# Designing a Minibinder Against an F5/8 Type C Domain

One target isoleucine does double duty at this site: its backbone pairs with a strand of the starting binder, while its side chain meets a helix. It belongs to an F5/8 type C domain-containing protein from Mucilaginibacter sp. E4BP6.

Target sequence: MDFANDDDFGSSWVSNSTITKDAWYEIDFKKEENFNAIVIAEENPNIKSYRLEVYQNGVWKRLFEGENRSKIKIHRFDRVKGTKARITIISADHQPSISEFEVYNEQR

Starting 90-residue minibinder: ESFEEIVEREAKNFIKEYEDKGLEKDYENGKITSISFSIDGEDPWEVFLRKLAKGLGISYEELEELAKSSKAKRKLKRLFYRVFIRKLAQ

Backbone model:
Amino acid sequence: MDFANDDDFGSSWVSNSTITKDAWYEIDFKKEENFNAIVIAEENPNIKSYRLEVYQNGVWKRLFEGENRSKIKIHRFDRVKGTKARITIISADHQPSISEFEVYNEQR
Amino acid sequence: ESFEEIVEREAKNFIKEYEDKGLEKDYENGKITSISFSIDGEDPWEVFLRKLAKGLGISYEELEELAKSSKAKRKLKRLFYRVFIRKLAQ
Repeated sequence: MDFANDDDFGSSWVSNSTITKDAWYEIDFKKEENFNAIVIAEENPNIKSYRLEVYQNGVWKRLFEGENRSKIKIHRFDRVKGTKARITIISADHQPSISEFEVYNEQR
Repeated sequence: ESFEEIVEREAKNFIKEYEDKGLEKDYENGKITSISFSIDGEDPWEVFLRKLAKGLGISYEELEELAKSSKAKRKLKRLFYRVFIRKLAQ
């Protein structure tokens, strides 16, 4: 069930197994979607650095790259359009376990 | 006052209370571009739920029971996250 159905097509999943480098998790919207926010939540704050990207016209465009060691990471950016979104984990202390990966199109 | 309005109010109070203690803000060009949570030794979600229960006038256990279904829990989390996402737009 998706509580923000009008402007939100987020999904949630939990990774129980991933490597600390070159691991990624993606949402395939199956169509072109507009969005301006991403929420990442972990069971434990294991991720050190990561990259957020949107898939546009056959390429991945960077939305964010850097360190953020918090358990809950909330990003807002100028609205983008794409068919997929992903997080790529660059470094982590331990195996990450992402409990939420949600994408929002907030109307402001 | 609806349930959604109470959750929004309590989420705004939570942000205000924790700005100096575990809420990290990243600035770019004079704008906040992200908010992250780090409360030492605590699960920020559990901290919020205990405060929300107090704001609703029920016990934490009663709130946990009401949010037992994954549908209800997801709705509650999304209301909570929306307050932060809107905060970042200011």

The binder's strand 2 runs alongside target Ile72, Ile74 and Arg76, and its helix 4 covers a hydrophobic patch bordered by acidic residues. All structures and binding changes here come from a prediction model's assessment of each variant, not from measurement. Each trial mutates the running best, initially the starting binder.

## Trial 1

Problem: Binder Ser34 touches target His75, and Phe84 rests on target Ile74. What happens with lysine in place of Ser34 and leucine in place of Phe84?

Solution: Predicted affinity falls, so the starting design stays. In a shifted pose, Lys34 reaches target Phe64, Asn68, His75 and the Glu67 backbone, while Leu84 still meets Ile74. Binder Phe37 loses its hydrogen bond to target Ser70. Neither mutation can be blamed alone.

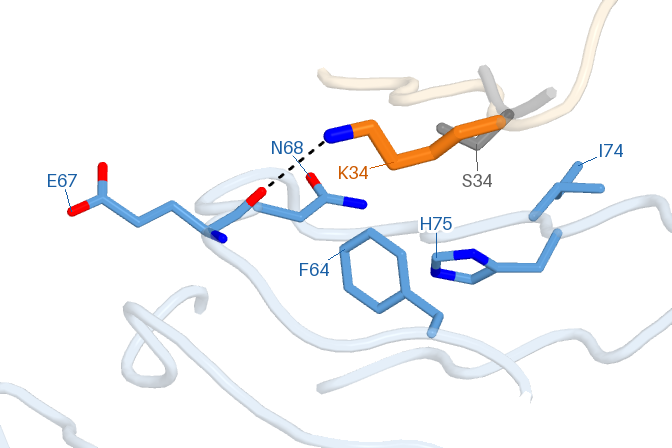
Lysine in place of Ser34 near target Phe64, Glu67, Asn68 and His75, with the old side chain gray, the new one orange and target residues blue. Dashes in these pictures mark polar contacts in a single prediction; the text counts only contacts that most of the models share.

## Trial 2

Problem: In helix 4, binder Lys71 has no steady target contact, while Ile85 nestles among target Ala37, Arg76, Tyr104 and Glu106. How do leucine in place of Lys71 and tyrosine in place of Ile85 fare?

Solution: The predicted loss is large, and both are discarded. The model cannot place the binder with confidence. Tyrosine may be too bulky for the pocket, though its effect is not isolated.

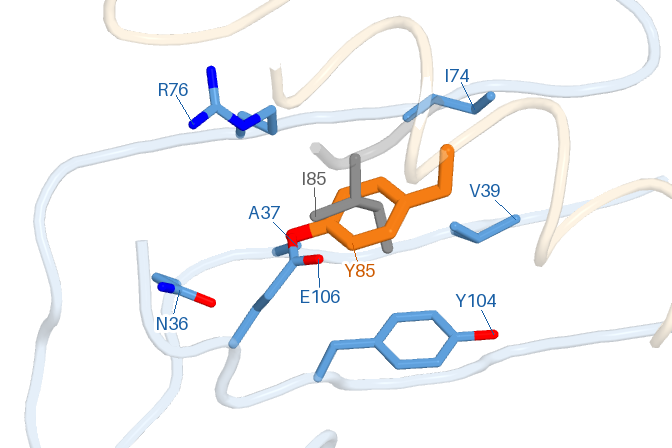
Tyrosine in place of Ile85, with target Ala37, Arg76, Tyr104 and Glu106.

## Trial 3

Problem: Binder Glu8 in helix 1 and Lys21 in a loop lack steady target contacts. What follows from leucine in place of Glu8 and tyrosine in place of Lys21?

Solution: Predicted affinity is about level, and the running best stands. The pose shifts and binder Arg82 gains a salt bridge to target Asp6, but neither new residue engages the target, which may explain the tie.

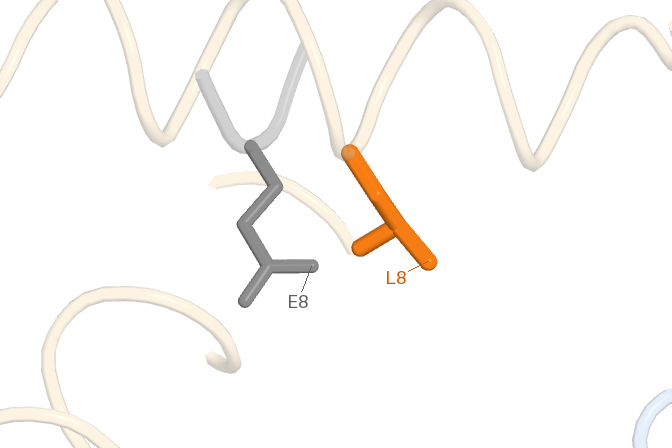
Leucine in place of Glu8, with no target residue close enough to draw.

## Trial 4

Problem: Binder Ile35 pairs its backbone with target Ile74, and loop residue Ser38 grazes target Ser70. What about glutamate in place of Ile35 and glycine in place of Ser38?

Solution: The predicted effect is roughly neutral, and neither is kept. Both positions lose touch with the target, and the shifted binder gives up strand contacts with target Ser70, His75 and Arg76. The contacts do not explain why this costs so little.

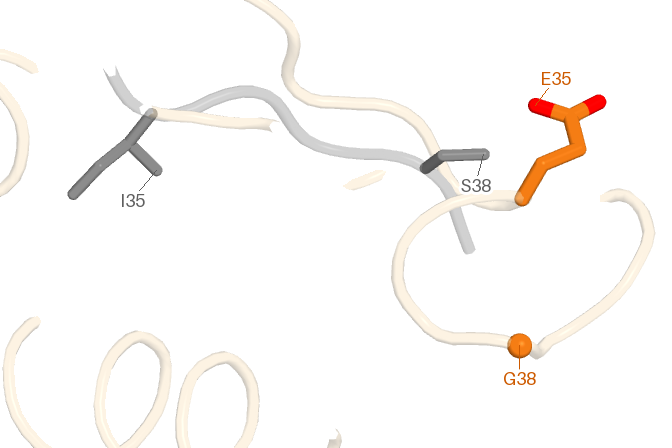
Glutamate in place of Ile35 and glycine in place of Ser38, with the old binder overlaid on the new pose and no target residue in range.

## Trial 5

Problem: Neither binder Asp26 in strand 1 nor Glu42 in a loop steadily contacts the target. What comes of glutamate in place of Asp26 and lysine in place of Glu42?

Solution: Predicted affinity rises, making this the running best. Glu26 forms a salt bridge with target Lys73, plausibly through its longer reach, while Lys42 finds no partner. Binder Phe37 and Tyr81 gain packing on target Ile74 and Ile72 respectively, and binder Asp43 loses its bridge to target Lys71. Either mutation could contribute.

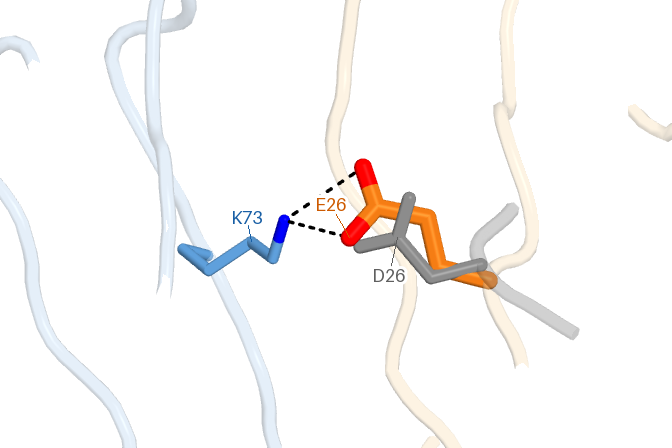
Glutamate in place of Asp26, with target Lys73.

## Trial 6

Problem: Binder Ser34 touches target His75, while Ile35 both pairs with and leans against target Ile74. How do glutamine in place of Ser34 and methionine in place of Ile35 perform?

Solution: They are predicted to diminish binding sharply and are dropped. Gln34 adds target Phe64, but Met35 keeps only the backbone pairing. Binder Phe37 also leaves Ile74, and the Glu26 salt bridge breaks. These long, flexible side chains may seat the strand poorly.

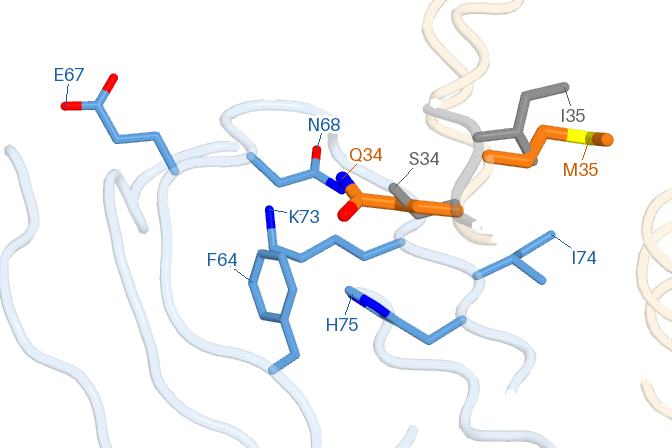
Glutamine in place of Ser34 and methionine in place of Ile35, with target Phe64, Ile74 and His75.

## Trial 7

Problem: In helix 4, binder Lys73 has no steady target partner, while Tyr81 contacts target Val39 and Ile72 and hydrogen-bonds to Glu100. What results from glycine in place of Lys73 and phenylalanine in place of Tyr81?

Solution: Predicted affinity hardly moves, and neither is adopted. Phe81 loses the hydrogen bond but retains both hydrophobic contacts, suggesting that the ring matters more than the hydroxyl.

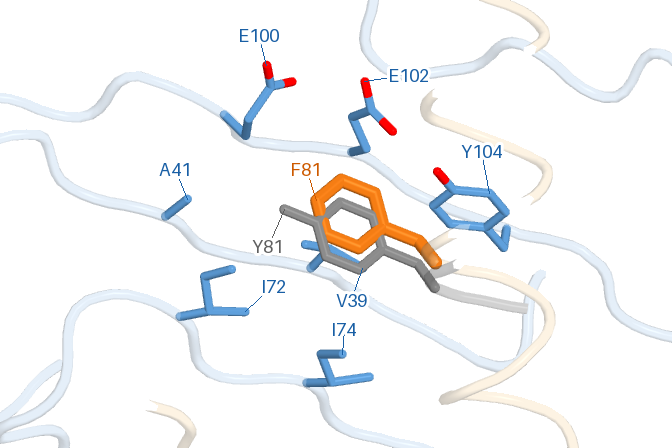
Phenylalanine in place of Tyr81, with target Val39, Ile72 and Glu100.

## Trial 8

Problem: Binder Leu66 in helix 3 makes no lasting target contact. What does lysine in place of Leu66 do?

Solution: By the model, the variant is about as likely to bind, so the running best stays. Lys66 also remains off the interface, probably explaining the result, although binder Arg78 loses a salt bridge to target Glu102.

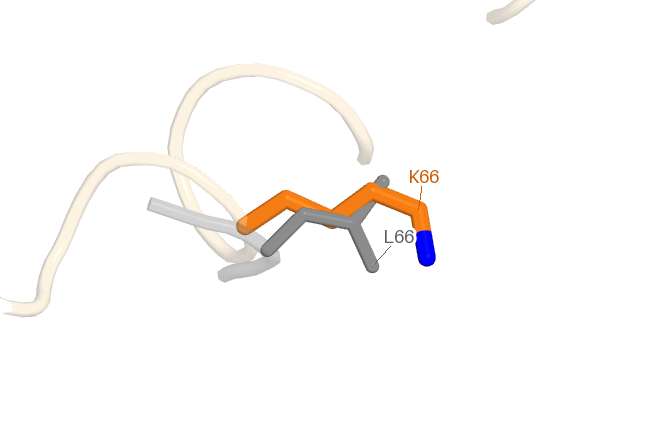
Lysine in place of Leu66, with no target residue near enough to show.

## Trial 9

Problem: Binder Ile85 sits against target Ala37, Arg76, Tyr104 and Glu106. What is the effect of leucine in place of Ile85?

Solution: Predicted affinity falls steeply, and isoleucine stays. Leu85 keeps the backbone hydrogen bond to target Arg76 but trades packing on Ala37 and Arg76 for Ile74 as the pose shifts. Since the two side chains are isomers, the pocket appears to select for shape.

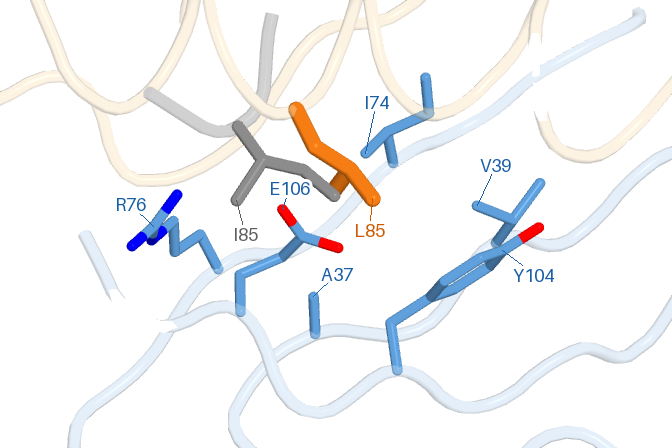
Leucine in place of Ile85, with target Ala37, Ile74, Arg76 and Tyr104.

## Trial 10

Problem: Binder Ile85 fills that same pocket, and Arg86 forms a salt bridge with target Glu106 near the like-charged Arg108. What happens with valine in place of Ile85 and glutamine in place of Arg86?

Solution: The predicted effect is negative, so both are set aside. Val85 retains target Ala37 but no longer packs against Arg76, and Gln86 offers Glu106 only a hydrogen bond. A less filled pocket, the missing charge pair or both could be responsible.

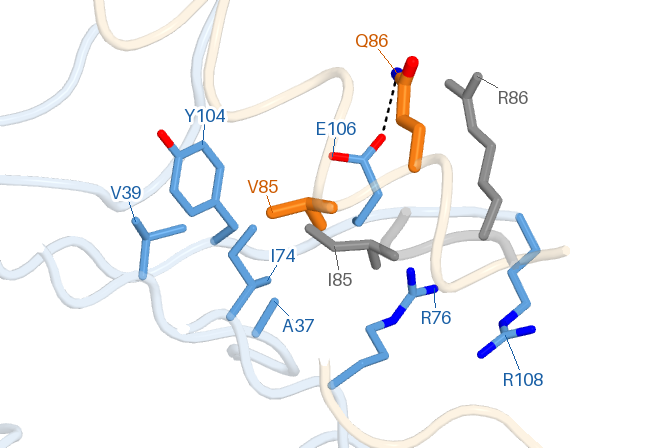
Valine in place of Ile85 and glutamine in place of Arg86, with target Ala37, Arg76, Glu106 and Arg108.

## Trial 11

Problem: Binder Lys54 in helix 2 lacks a steady target contact, and Phe84 touches target Ile74. How do glutamate in place of Lys54 and leucine in place of Phe84 fare?

Solution: This is a predicted gain, and both carry forward. Leu84 maintains the Ile74 contact, while Glu54 stays unengaged. Binder Ser38 picks up target Lys71 as Phe37 loses packing, so the contacts offer no clear explanation. Leu84 also appears in trial 1, which hints that Lys34 is the liability there, although the backgrounds differ.

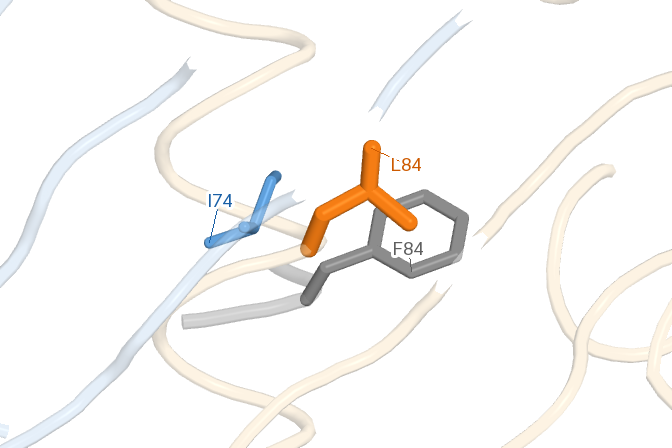
Leucine in place of Phe84, with target Ile74.

## Trial 12

Problem: Binder Glu4 in helix 1 has no regular target partner. What follows from arginine in place of Glu4?

Solution: The variant is far less likely to bind, by the model, and is discarded. Arg4 reaches target Asp2 and Asn5, while binder Ser38 releases target Lys71. The new contacts may compete with the main interface, but the size of the loss is unexplained.

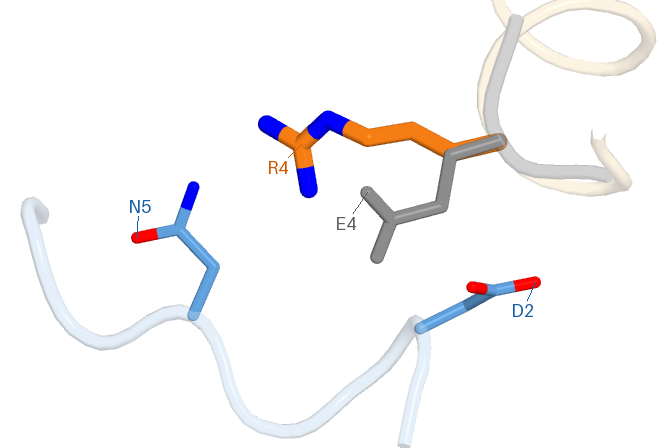
Arginine in place of Glu4, with target Asp2 and Asn5.

## Trial 13

Problem: Binder Ser34 in strand 2 lies against target His75. What does valine in place of Ser34 bring?

Solution: The mutation is predicted to boost binding and joins the running best. Val34 contacts target Phe64 as well as His75. The pose shifts, bringing binder Tyr27 and Ile32 onto Phe64 and pairing binder Lys31 with the target Asp78 backbone, though the Glu26 salt bridge goes. Compact, hydrophobic and strand-favoring, valine probably suits this aromatic patch better than lysine or glutamine, which also reach Phe64.

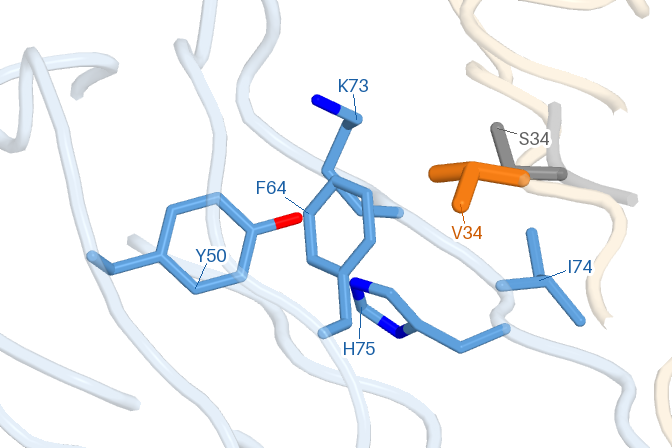
Valine in place of Ser34, with target Tyr50, Phe64 and His75.

## Trial 14

Problem: Binder Tyr27 in strand 1 rests on target Phe64, while Arg78 in helix 4 engages target Asp8 and the Ala4 backbone. What about arginine in place of Tyr27 and threonine in place of Arg78?

Solution: A large predicted loss rules out the pair. Arg27 leaves Phe64, and Thr78 makes only a hydrogen bond to Asp8 where arginine has a salt bridge. Binder Lys31 also loses its backbone pairing. Lost aromatic packing and lost charge attraction may both matter.

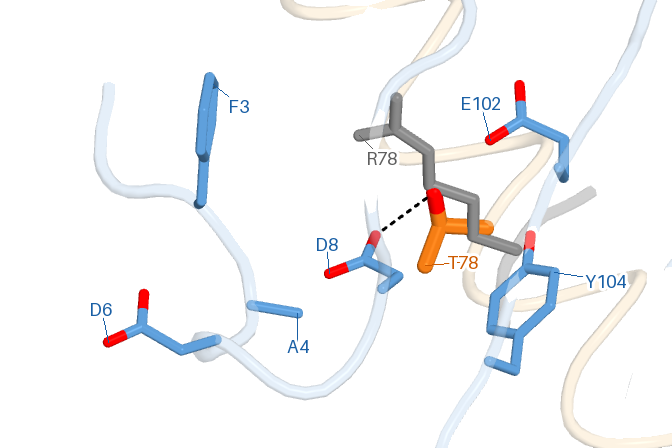
Threonine in place of Arg78, with target Ala4, Asp6, Asp8 and Glu102.

## Trial 15

Problem: In helix 4, binder Lys77 forms a salt bridge with target Glu100, and Leu88 touches target Arg76. What comes of glutamate in place of Lys77 and phenylalanine in place of Leu88?

Solution: The predicted effect is strongly negative, and neither is kept. Glu77 switches to target Lys71, Phe88 has no stable contact, and the shifted binder loses backbone pairing with target Ile72 and Asp78. Repulsion from Glu100 is a plausible cause, though the bulkier Phe88 may contribute.

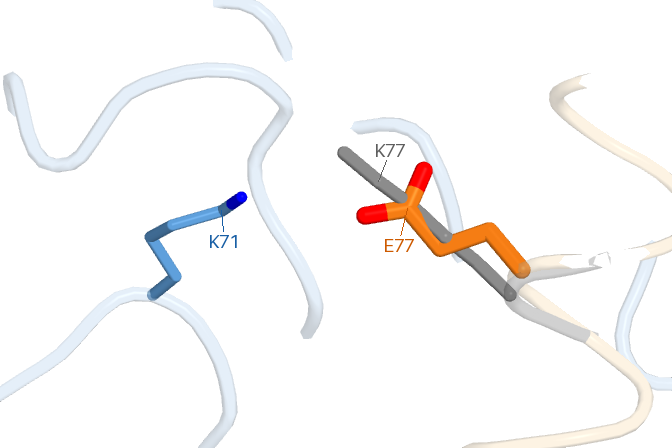
Glutamate in place of Lys77, with target Lys71 and the old binder overlaid on the new pose.

## Trial 16

Problem: Binder Thr33 in strand 2 pairs its backbone with target Arg76. How does serine in place of Thr33 perform?

Solution: Predicted affinity falls, so threonine remains. Ser33 preserves the pairing, but binder Phe37 loses its backbone bond and packing with target Ile72, despite new contacts elsewhere. Threonine's branched side chain may help hold the strand in shape.

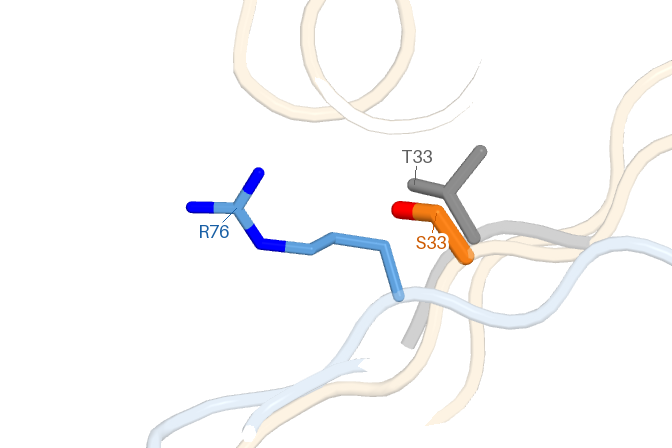
Serine in place of Thr33, with target Arg76.

## Trial 17

Problem: Binder loop residue Lys31 pairs with the target Asp78 backbone, and Ser36 in strand 2 brushes target Ser70 and Ile72. What results from leucine in place of Lys31 and threonine in place of Ser36?

Solution: By the model, this design is much less likely to bind, and it is dropped. The pose shifts, Leu31 loses the backbone bond, and Thr36 presses against Ser70. A loosened strand end or crowding at position 36 could explain it.

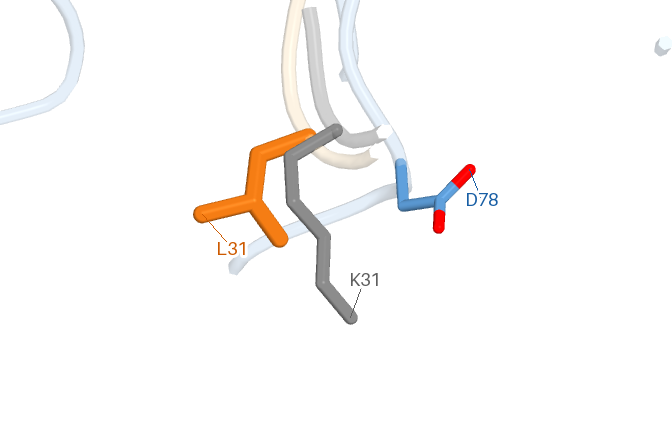
Leucine in place of Lys31, with target Asp78.

## Trial 18

Problem: Binder Glu26 now only skims target Arg69, and Ser36 lightly touches target Ser70 and Ile72. What happens with leucine in place of Glu26 and threonine in place of Ser36?

Solution: Predicted affinity falls sharply, leaving the running best unchanged. Leu26 meets target Asn68 and Thr36 meets Ser70, while binder Phe37 loses its pairing with target Ile72. Thr36 is common to two large losses, making it a suspect, but it is never tested alone.

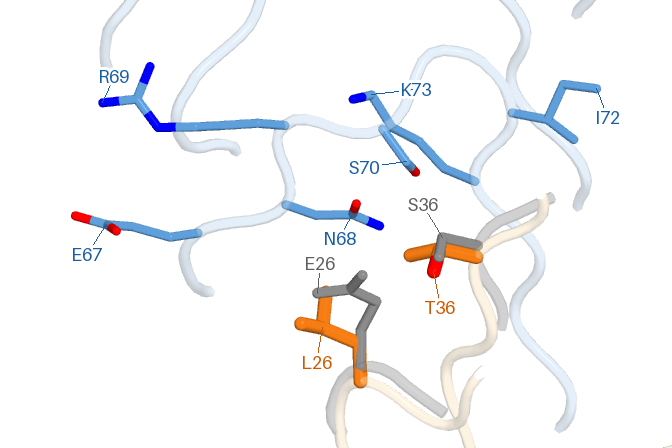
Threonine in place of Ser36 and leucine in place of Glu26, with target Asn68, Arg69, Ser70 and Ile72.

## The final design and what the target wants

The overall best comes from trial 13 and has far higher predicted affinity than the start. It carries Glu26 and Lys42 from trial 5, Glu54 and Leu84 from trial 11, and Val34.

Final sequence: ESFEEIVEREAKNFIKEYEDKGLEKEYENGKITVISFSIDGKDPWEVFLRKLAEGLGISYEELEELAKSSKAKRKLKRLFYRVLIRKLAQ

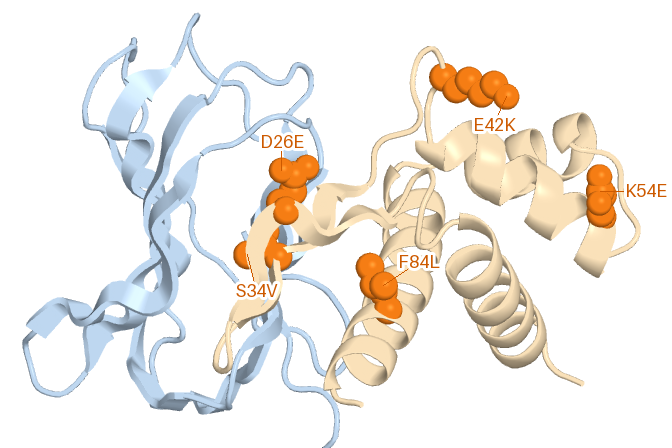
The final complex, with the target pale blue, the binder pale orange and side chains that differ from the start as orange spheres.

The predictions favor a binder whose residues 31, 33, 35 and 37 pair along the backbone of target Asp78, Arg76, Ile74 and Ile72. They prefer threonine at 33 and valine at 34 to serine, with binder Tyr27, Ile32 and Val34 gathered around target Phe64.

On helix 4, they favor isoleucine at 85 for the pocket at target Ala37, an aromatic ring at 81, and leucine at 84 and 88. Positive side chains at binder positions 77, 78, 82 and 86 complement target Glu100, Asp8, Asp7 and Glu106.

The clearest things to avoid, by the model, are leucine at 85, arginine at 4 and serine at 33. Paired mutations also caution against long polar side chains at 34, threonine at 36 and removing the helix's interface charges. An added contact alone is a poor guide, since several variants gain one and still lose predicted affinity.